Engineer: The target is a DNA binding HTH domain-containing protein from a Bacteroidales bacterium: MKITLTNEQVNSLVETEVAKRVGDYQESYRRELEKLQAQLNEMQATVSALMGAEIKVVKKKKTTNEEFVAMFENGMTNAQIAKETGYNPSYISLKRKNLFKKD

The starting design is a 78-residue minibinder: MSMIEKEFVRLMKELARLFEKAIALPKKGKSVTKKLMRDIKTTFGKIKGVMMDDDFDADNELVVDLFTRSANIIDLLQ

Here is the predicted structure of the unmutated complex.
């Protein structure tokens, strides 16, 4: 049996291959980030042991940008927000700048 | 990877390399130098700049985790 593809079937195969290649690029980025994550996790543990200090690991509460804005507008400090959400104060500072930057 | 994603990865790799140097010094009974700490903070500052870029997804969970761990390690080294 010989299979002959229509123009629509050819276009669909091309779109599928493009989507696959885009997914492969996004997977490569994710893999690089995961490698770095493992590396930094090990480094954080090593530094903590060497310095005799502990970073209190607080599970991040998933927090939307609207929720961050509400906390900022309520006058919460970065330390208060960190305590409520588990995010690092440096990240909260960066989020504050990103959400309120103009131009 | 986009250009800005490649830059983030590059800077994170450089930061990790600097962290490795900072870890090696206490193992030899030495202190982290002011120059090394300055280089670490400079590289972290460049990472902050990338995260401010309009084309960069700073809400990516892995990016958030990497930024947080980097900030934690810097805090421990100071």
């Amino acid at each position: 049996m010989k299979i002959t593809l229509t123009n629509e079937q050819v276009n669909s195969l091309v779109e599928t291959e493009v989507a696959k290649r885009v997914g492969d690029y996004q997977e490569s980025y994710r893999r690089e980030l995961e490698k770095l994550q493992a590396q930094l996790n090990e480094m954080q543990a090593t530094v903590s042991a060497l310095m005799g200090a502990e970073i209190k690991v607080v599970k991040k509460k998933k927090t939307t940008n609207e929720e961050f804005v509400a906390m900022f507008e309520n006058g919460m400090t970065n330390a208060q927000i960190a305590k409520e959400t588990g995010y690092n104060p440096s990240y909260i500072s960066l989020k504050r700048k990103n959400l309120f930057k103009k131009d | 990877m986009s250009m800005i994603e490649k830059e983030f990865v590059r800077l994170m790799k450089e930061l990790a390399r600097l962290f490795e140097k900072a870890i090696a010094l206490p193992k030899k009974g030495k202190s982290v130098t002011k120059k090394l700490m300055r280089d670490i903070k400079t590289t972290f500052g460049k990472i902050k700049g990338v995260m401010m870029d309009d084309d960069f997804d700073a809400d990516n969970e892995l990016v958030v985790d990497l930024f947080t761990r980097s900030a934690n390690i810097i805090d421990l080294l100071q």

Where does it sit?

Analyst: Binder helices 1 and 3 lie along a long target helix, covering Leu33, Leu36, Leu40, Met43 and Val47. Helices 2 and 3 also meet a second target patch around Tyr91 and Leu94. All structures and outcomes here are computed, with no experiment to confirm them.

Engineer: The first round mutates the binder with M1F and K48E. Met1 rests on target Tyr29, and Lys48 on target Leu94. Does the predicted grip weaken or strengthen?

Analyst: It weakens, so the starting design remains our baseline. Phe1 adds target Ser28 and Glu32, but Glu48 only grazes Leu94, perhaps because glutamate offers a shorter hydrocarbon stem than lysine.

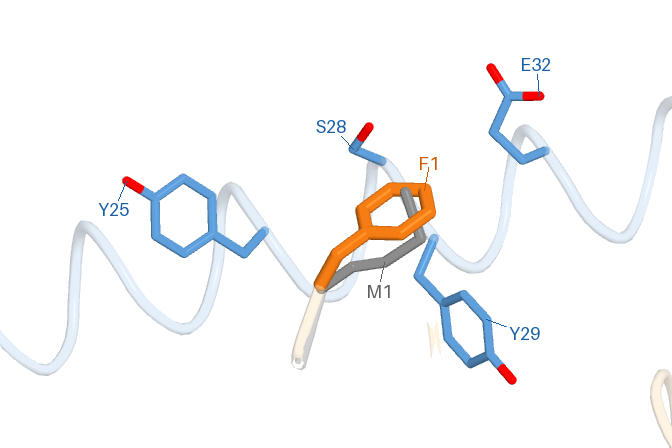
M1F by target Tyr25, Ser28, Tyr29 and Glu32, with the old side chain gray, the new orange and the target blue. Only one of the repeated predictions is pictured each time, with dashes for its possible hydrogen bonds; a bond that most other predictions lack is treated as absent in the text.

Engineer: In helix 1, Lys13 forms a salt bridge with target Glu32; in helix 3, Asp65 hydrogen-bonds to target Gln37. What affinity change is expected for K13W with D65E?

Analyst: None to speak of, and neither is kept. Trp13 hydrogen-bonds to Glu32 and covers target Lys35, Leu36 and Gln39, while Glu65 touches Gln37 without the bond. Gains and losses may cancel.

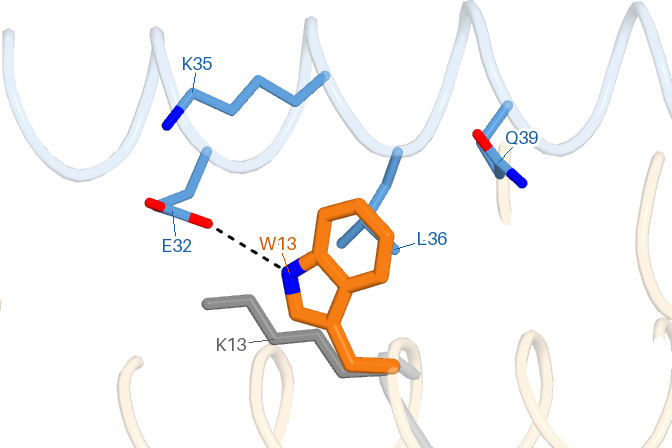
K13W beside target Glu32, Lys35, Leu36 and Gln39.

Engineer: Next come D65N, at that Gln37 contact, and R69I. Arg69 lies against target Leu40 and hydrogen-bonds to Asn41. Should I expect a boost?

Analyst: Yes, a boost is predicted, and both join the baseline. Binder Asn65 hydrogen-bonds to target Gln37 and Lys60, and Ile69 meets Leu40, Asn41 and Gln44. A compact hydrophobe plausibly suits Leu40, though either mutation could be responsible.

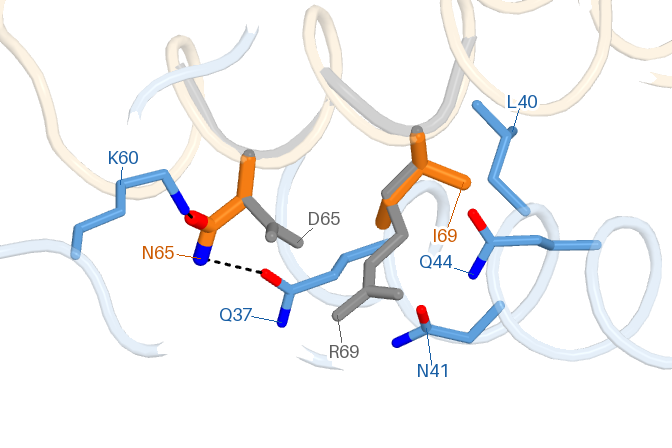
R69I and D65N among target Gln37, Leu40, Asn41, Gln44 and Lys60.

Engineer: Leu62 touches target Leu33 and Glu34, while Thr68 now only brushes Lys60 and Asn88. Do L62Y and T68N loosen or tighten the modelled grip?

Analyst: They tighten it, and both are carried forward. Tyr62 spreads over target Arg30, Leu33, Glu34 and Gln37, hydrogen-bonding to Glu34. Asn68 bonds to the target's Asn88 backbone and leans on Tyr91. Each combines packing with a polar bond, which probably helps.

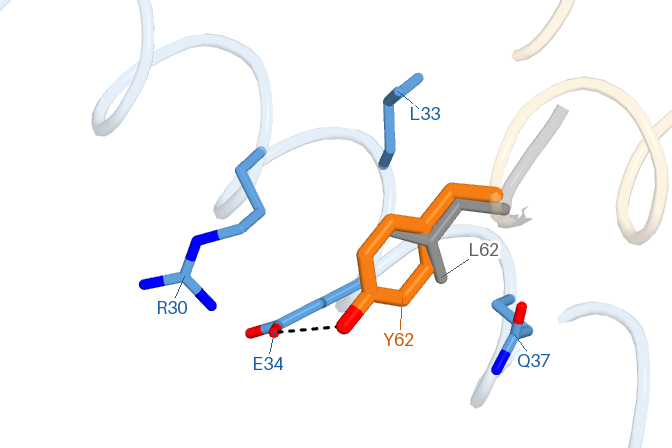
L62Y against target Arg30, Leu33, Glu34 and Gln37.

Engineer: What is the expected change for E5R with F67V? Glu5 contacts target Tyr29, and Phe67 sits on Ser90, Tyr91 and Leu94.

Analyst: A large decrease, so both are dropped. Arg5 still meets Tyr29, but Val67 reaches only Tyr91. Valine is probably too small to fill the ring's place.

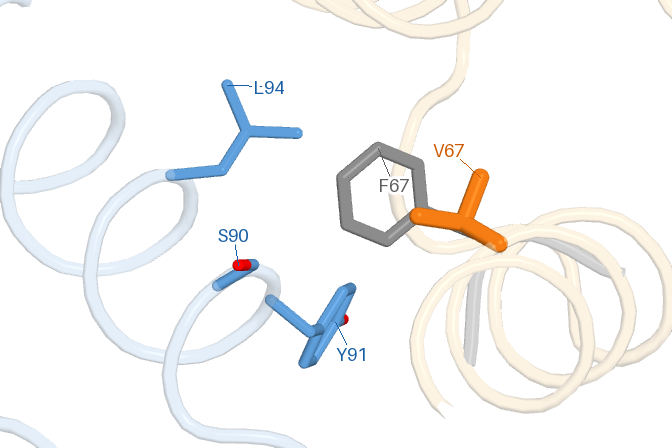
F67V facing target Ser90, Tyr91 and Leu94.

Engineer: Ile69 currently touches target Leu40 and Gln44, and Ala71 touches Asn88. Should I expect I69Y with A71N to improve binding?

Analyst: No, expect a steep decline. Tyr69 adds target Gln37 and Asn41, but Asn71 scarcely reaches Asn88, and binder Asn68 loses both its contacts. Extra bulk may push helix 3 out of position. The baseline holds.

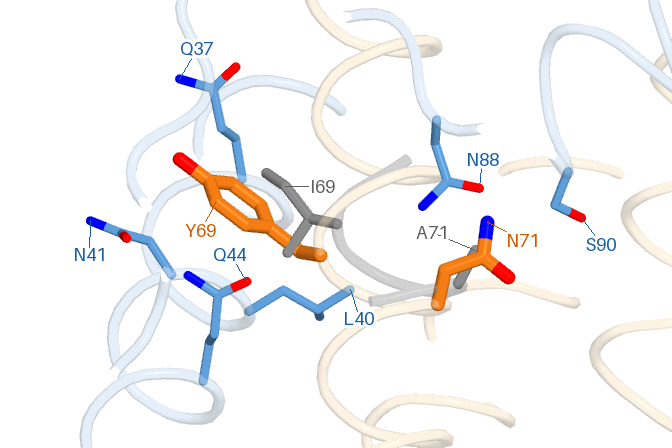
I69Y and A71N near target Gln37, Leu40, Asn41, Gln44, Asn88 and Ser90.

Engineer: Now I23F and I69R, which restores the original arginine over target Leu40. Ile23 covers target Met43, Thr46 and Val47. Weaker or stronger?

Analyst: Weaker in the prediction, so neither stays. Phe23 loses Thr46. Arg69 hydrogen-bonds to target Asn41 and Gln44, but binder Asn65 and Asn72 lose their bonds to Gln37 and Gln44. Arginine may simply displace its neighbours' interactions.

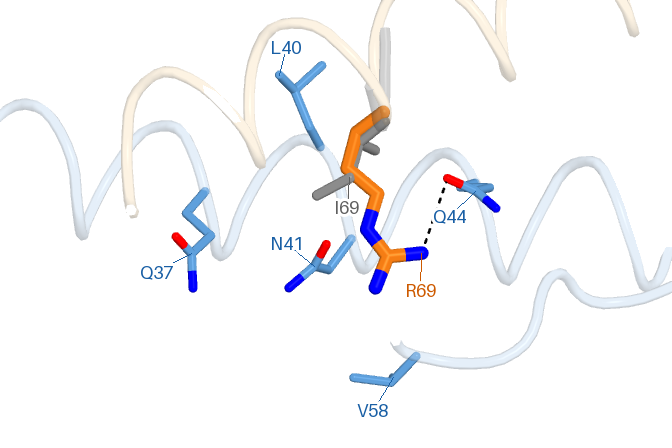
I69R with target Gln37, Leu40, Asn41, Gln44 and Val58.

Engineer: E5R returns at target Tyr29, paired with K27I. Lys27 lies against target Leu50. What affinity change is expected?

Analyst: Essentially none, and the baseline stands. Arg5 keeps Tyr29, while Ile27 finds no lasting partner. Tolerance of E5R here points to F67V as the likely cause of that earlier drop.

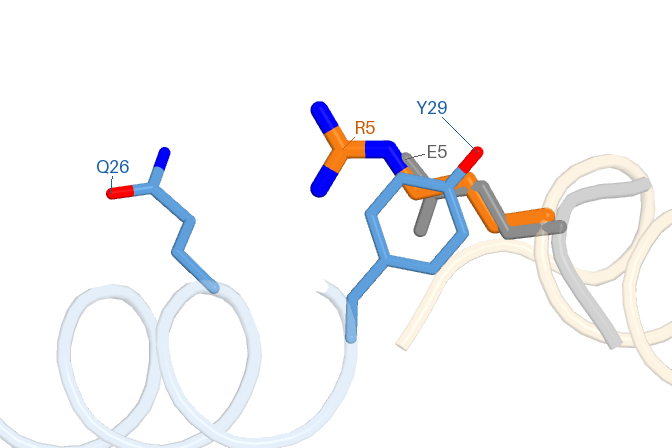
E5R beside target Gln26 and Tyr29.

Engineer: K13E reverses the charge facing target Glu32, and E20Q changes a residue resting on target Met43. Should I expect a boost?

Analyst: No, expect no change; neither is adopted. Gln20 keeps Met43, and Glu13 sits near Glu32 despite their like charges. The salt bridge seems to contribute little.

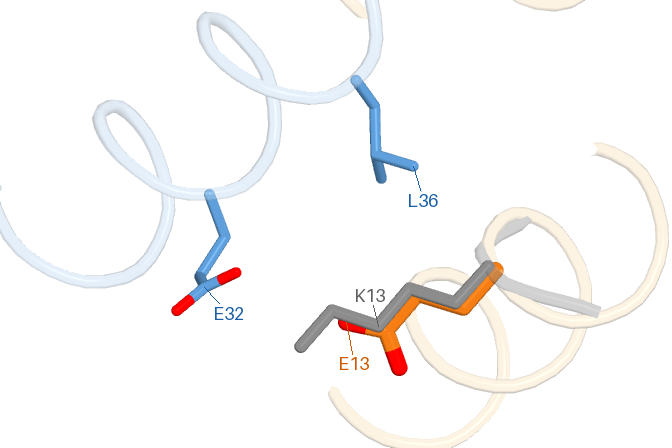
K13E near target Glu32 and Leu36.

Engineer: Ser70 skims target Leu40, and Ile73 contacts Met43 and Gln44. How do S70L and I73R affect the predicted grip?

Analyst: They weaken it and are discarded. Leu70 meets Leu40, and Arg73 hydrogen-bonds to the Leu40 backbone and Gln44. However, both position 73 and binder Phe19 lose Met43, suggesting that new bonds don't repay disturbed hydrophobic packing.

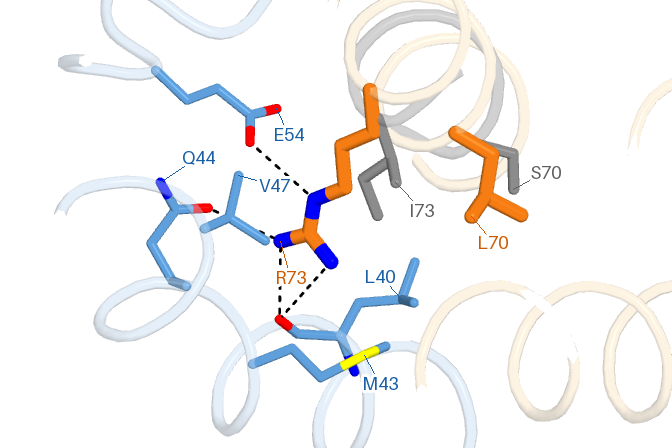
I73R and S70L around target Leu40, Met43, Gln44, Val47 and Glu54.

Engineer: Lys48 rests on target Leu94, and Val64 on Tyr87 and Tyr91. What is expected for K48L with V64L?

Analyst: A large decrease in affinity, leaving the baseline as it is. Both leucines make only glancing contact, and binder Met51 and Met52 lose their backbone bonds to target Asn98 and Lys101. Shape apparently matters here beyond hydrophobicity.

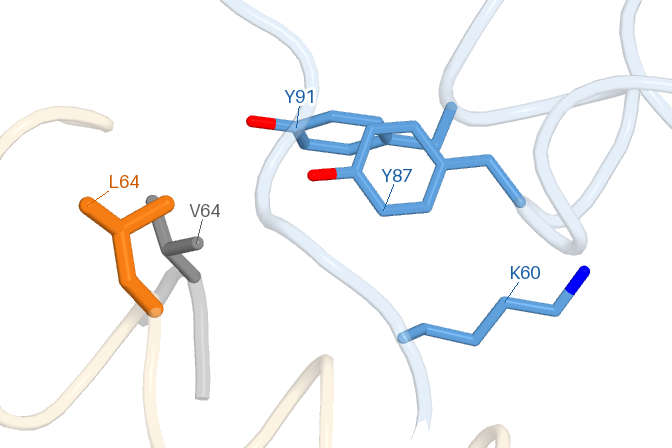
V64L by target Lys60, Tyr87 and Tyr91.

Engineer: Phe56, in a loop, grazes target Tyr29, while Asp75 hydrogen-bonds to target Asn88. Should F56K with D75S boost binding?

Analyst: No, a sharp decline is predicted, and both are rejected. Lys56 has no consistent partner, and Ser75 loses the bond, probably for lack of reach. Helix 2 also lets go of target Asn98. Phe56 might support the binder's own fold.

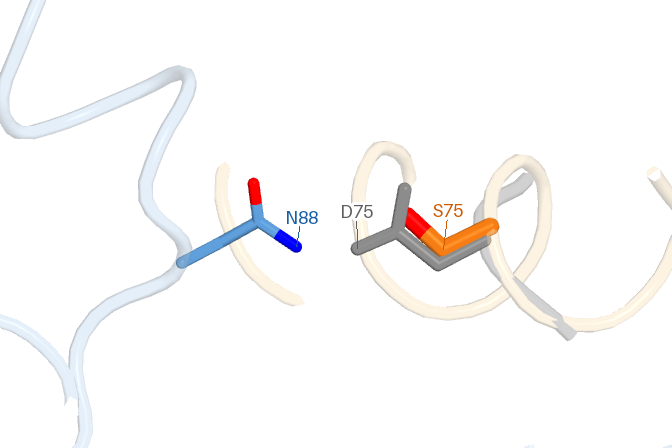
D75S opposite target Asn88.

Engineer: K13L replaces the partner of target Glu32. With it comes M52T, where methionine touches target Lys97 and Asn98 and bonds to Lys101 through the backbone. Weaker or stronger?

Analyst: Neither, so the baseline stays. The predicted grip holds as Leu13 settles on target Leu36, and Thr52 keeps Lys97 and the Lys101 bond. A backbone bond needn't depend on the side chain.

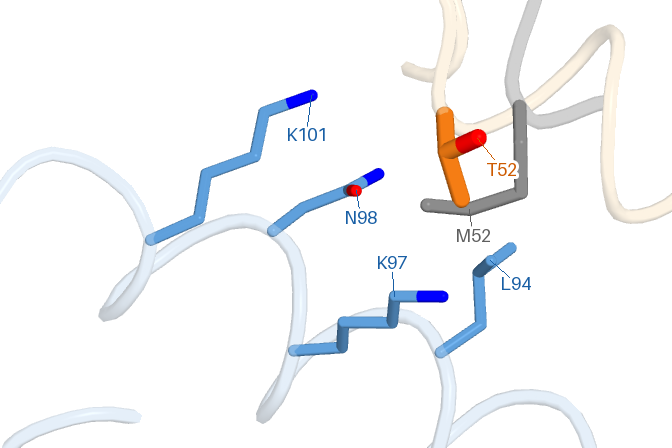
M52T beside target Leu94, Lys97, Asn98 and Lys101.

Engineer: What is the expected change for I69K with L76R? Ile69 covers target Leu40 and Gln44, and Leu76 covers Val47 and Ser48.

Analyst: A decrease, so neither is retained. Lys69 hydrogen-bonds to target Asn41 and Gln44 but leaves Leu40, and Arg76 keeps only Val47. Charged tips seem poor substitutes for hydrophobic cover here.

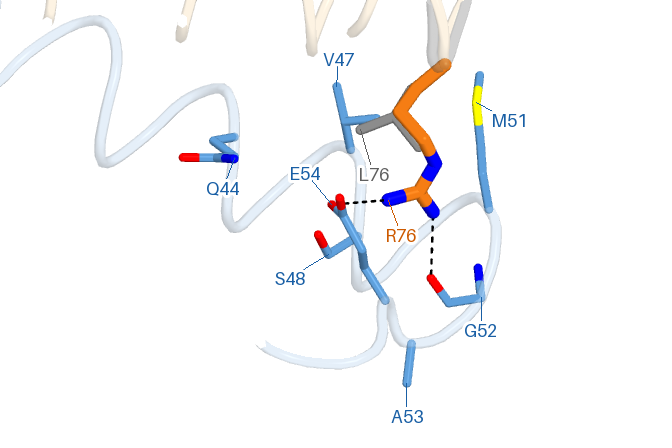
L76R near target Gln44, Val47, Ser48, Met51, Gly52, Ala53 and Glu54.

Engineer: Tyr62 spans target Arg30 to Gln37 and bonds to Glu34, while Ala71 sits against target Asn88. Should I expect a boost from Y62W with A71I?

Analyst: No, expect a large decline; the baseline is unchanged. Trp62 loses Gln37 and the Glu34 bond. Ile71 still touches Asn88, but binder Asn68 again loses its contacts, hinting that position 71 has little spare room.

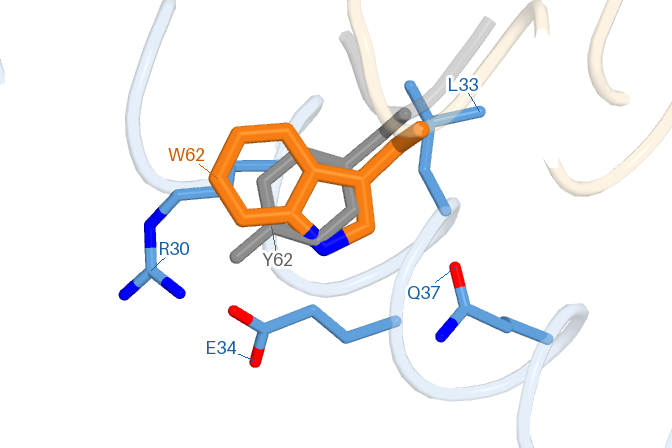
Y62W against target Arg30, Leu33, Glu34 and Gln37.

Engineer: K13R keeps a positive charge facing target Glu32, and F44W enlarges a residue that just brushes target Ser90. Does the modelled grip weaken or strengthen?

Analyst: It is essentially unchanged, and neither is kept. Arg13 preserves the salt bridge, and Trp44 makes no stable contact. Both positions appear peripheral.

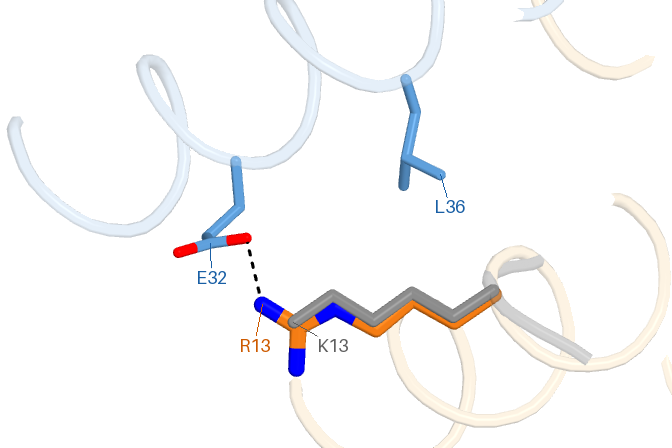
K13R beside target Glu32 and Leu36.

Engineer: And the expected change for K13E, opposite target Glu32 again, with S70D, where serine skims target Leu40?

Analyst: A large decrease, and both are dropped. The prediction settles on no reliable arrangement, so contacts can't explain it. Since K13E is tolerated alongside E20Q, suspicion falls on Asp70, which would put a charge beside hydrophobic Leu40.

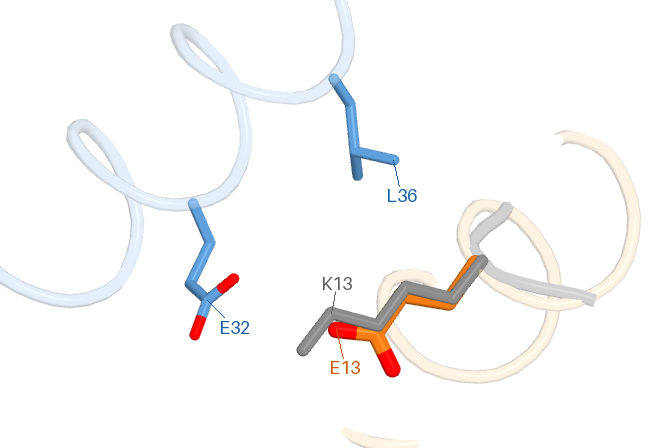
K13E overlaid on the baseline pose, with target Glu32 and Leu36.

Engineer: Which design comes out best?

Analyst: The baseline carrying L62Y, D65N, T68N and R69I, predicted to bind far better than the start, with a confidently modelled interface: MSMIEKEFVRLMKELARLFEKAIALPKKGKSVTKKLMRDIKTTFGKIKGVMMDDDFDADNEYVVNLFNISANIIDLLQ

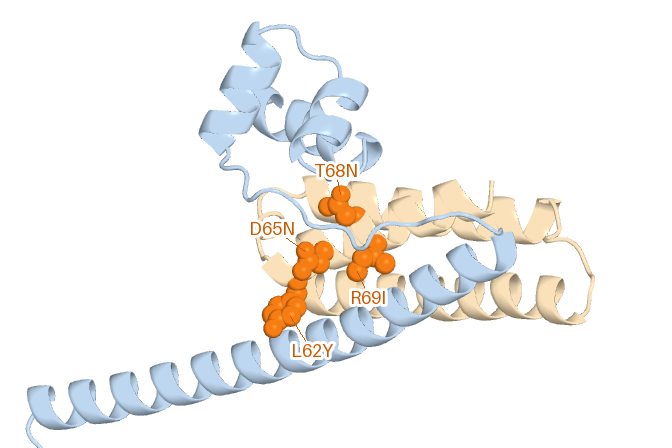
The final complex, with the target pale blue, the binder pale orange and mutated side chains as orange spheres.

Engineer: So what does this target want from a binder?

Analyst: The predictions favor helix 3 bridging both target patches, though paired mutations leave individual credit uncertain. Along the long target helix, they favor binder Tyr62 at Glu34, Asn65 at Gln37, and aliphatic side chains at 23, 69, 73 and 76 over the stretch from Leu40 to Val47. At the second patch, they favor binder Val64 and aromatic Phe67 against Tyr91, with Asn68 and Asp75 bonding to Asn88 and a small Ala71 between them. Binder position 13 accepts varied chemistry, and 5, 20, 27, 44 and 52 tolerate the substitutions tried. The changes to avoid are charges at 69, 70, 73 or 76, extra bulk at 64 or 71, a smaller residue at 67 and, less certainly, replacing Lys48 or Phe56.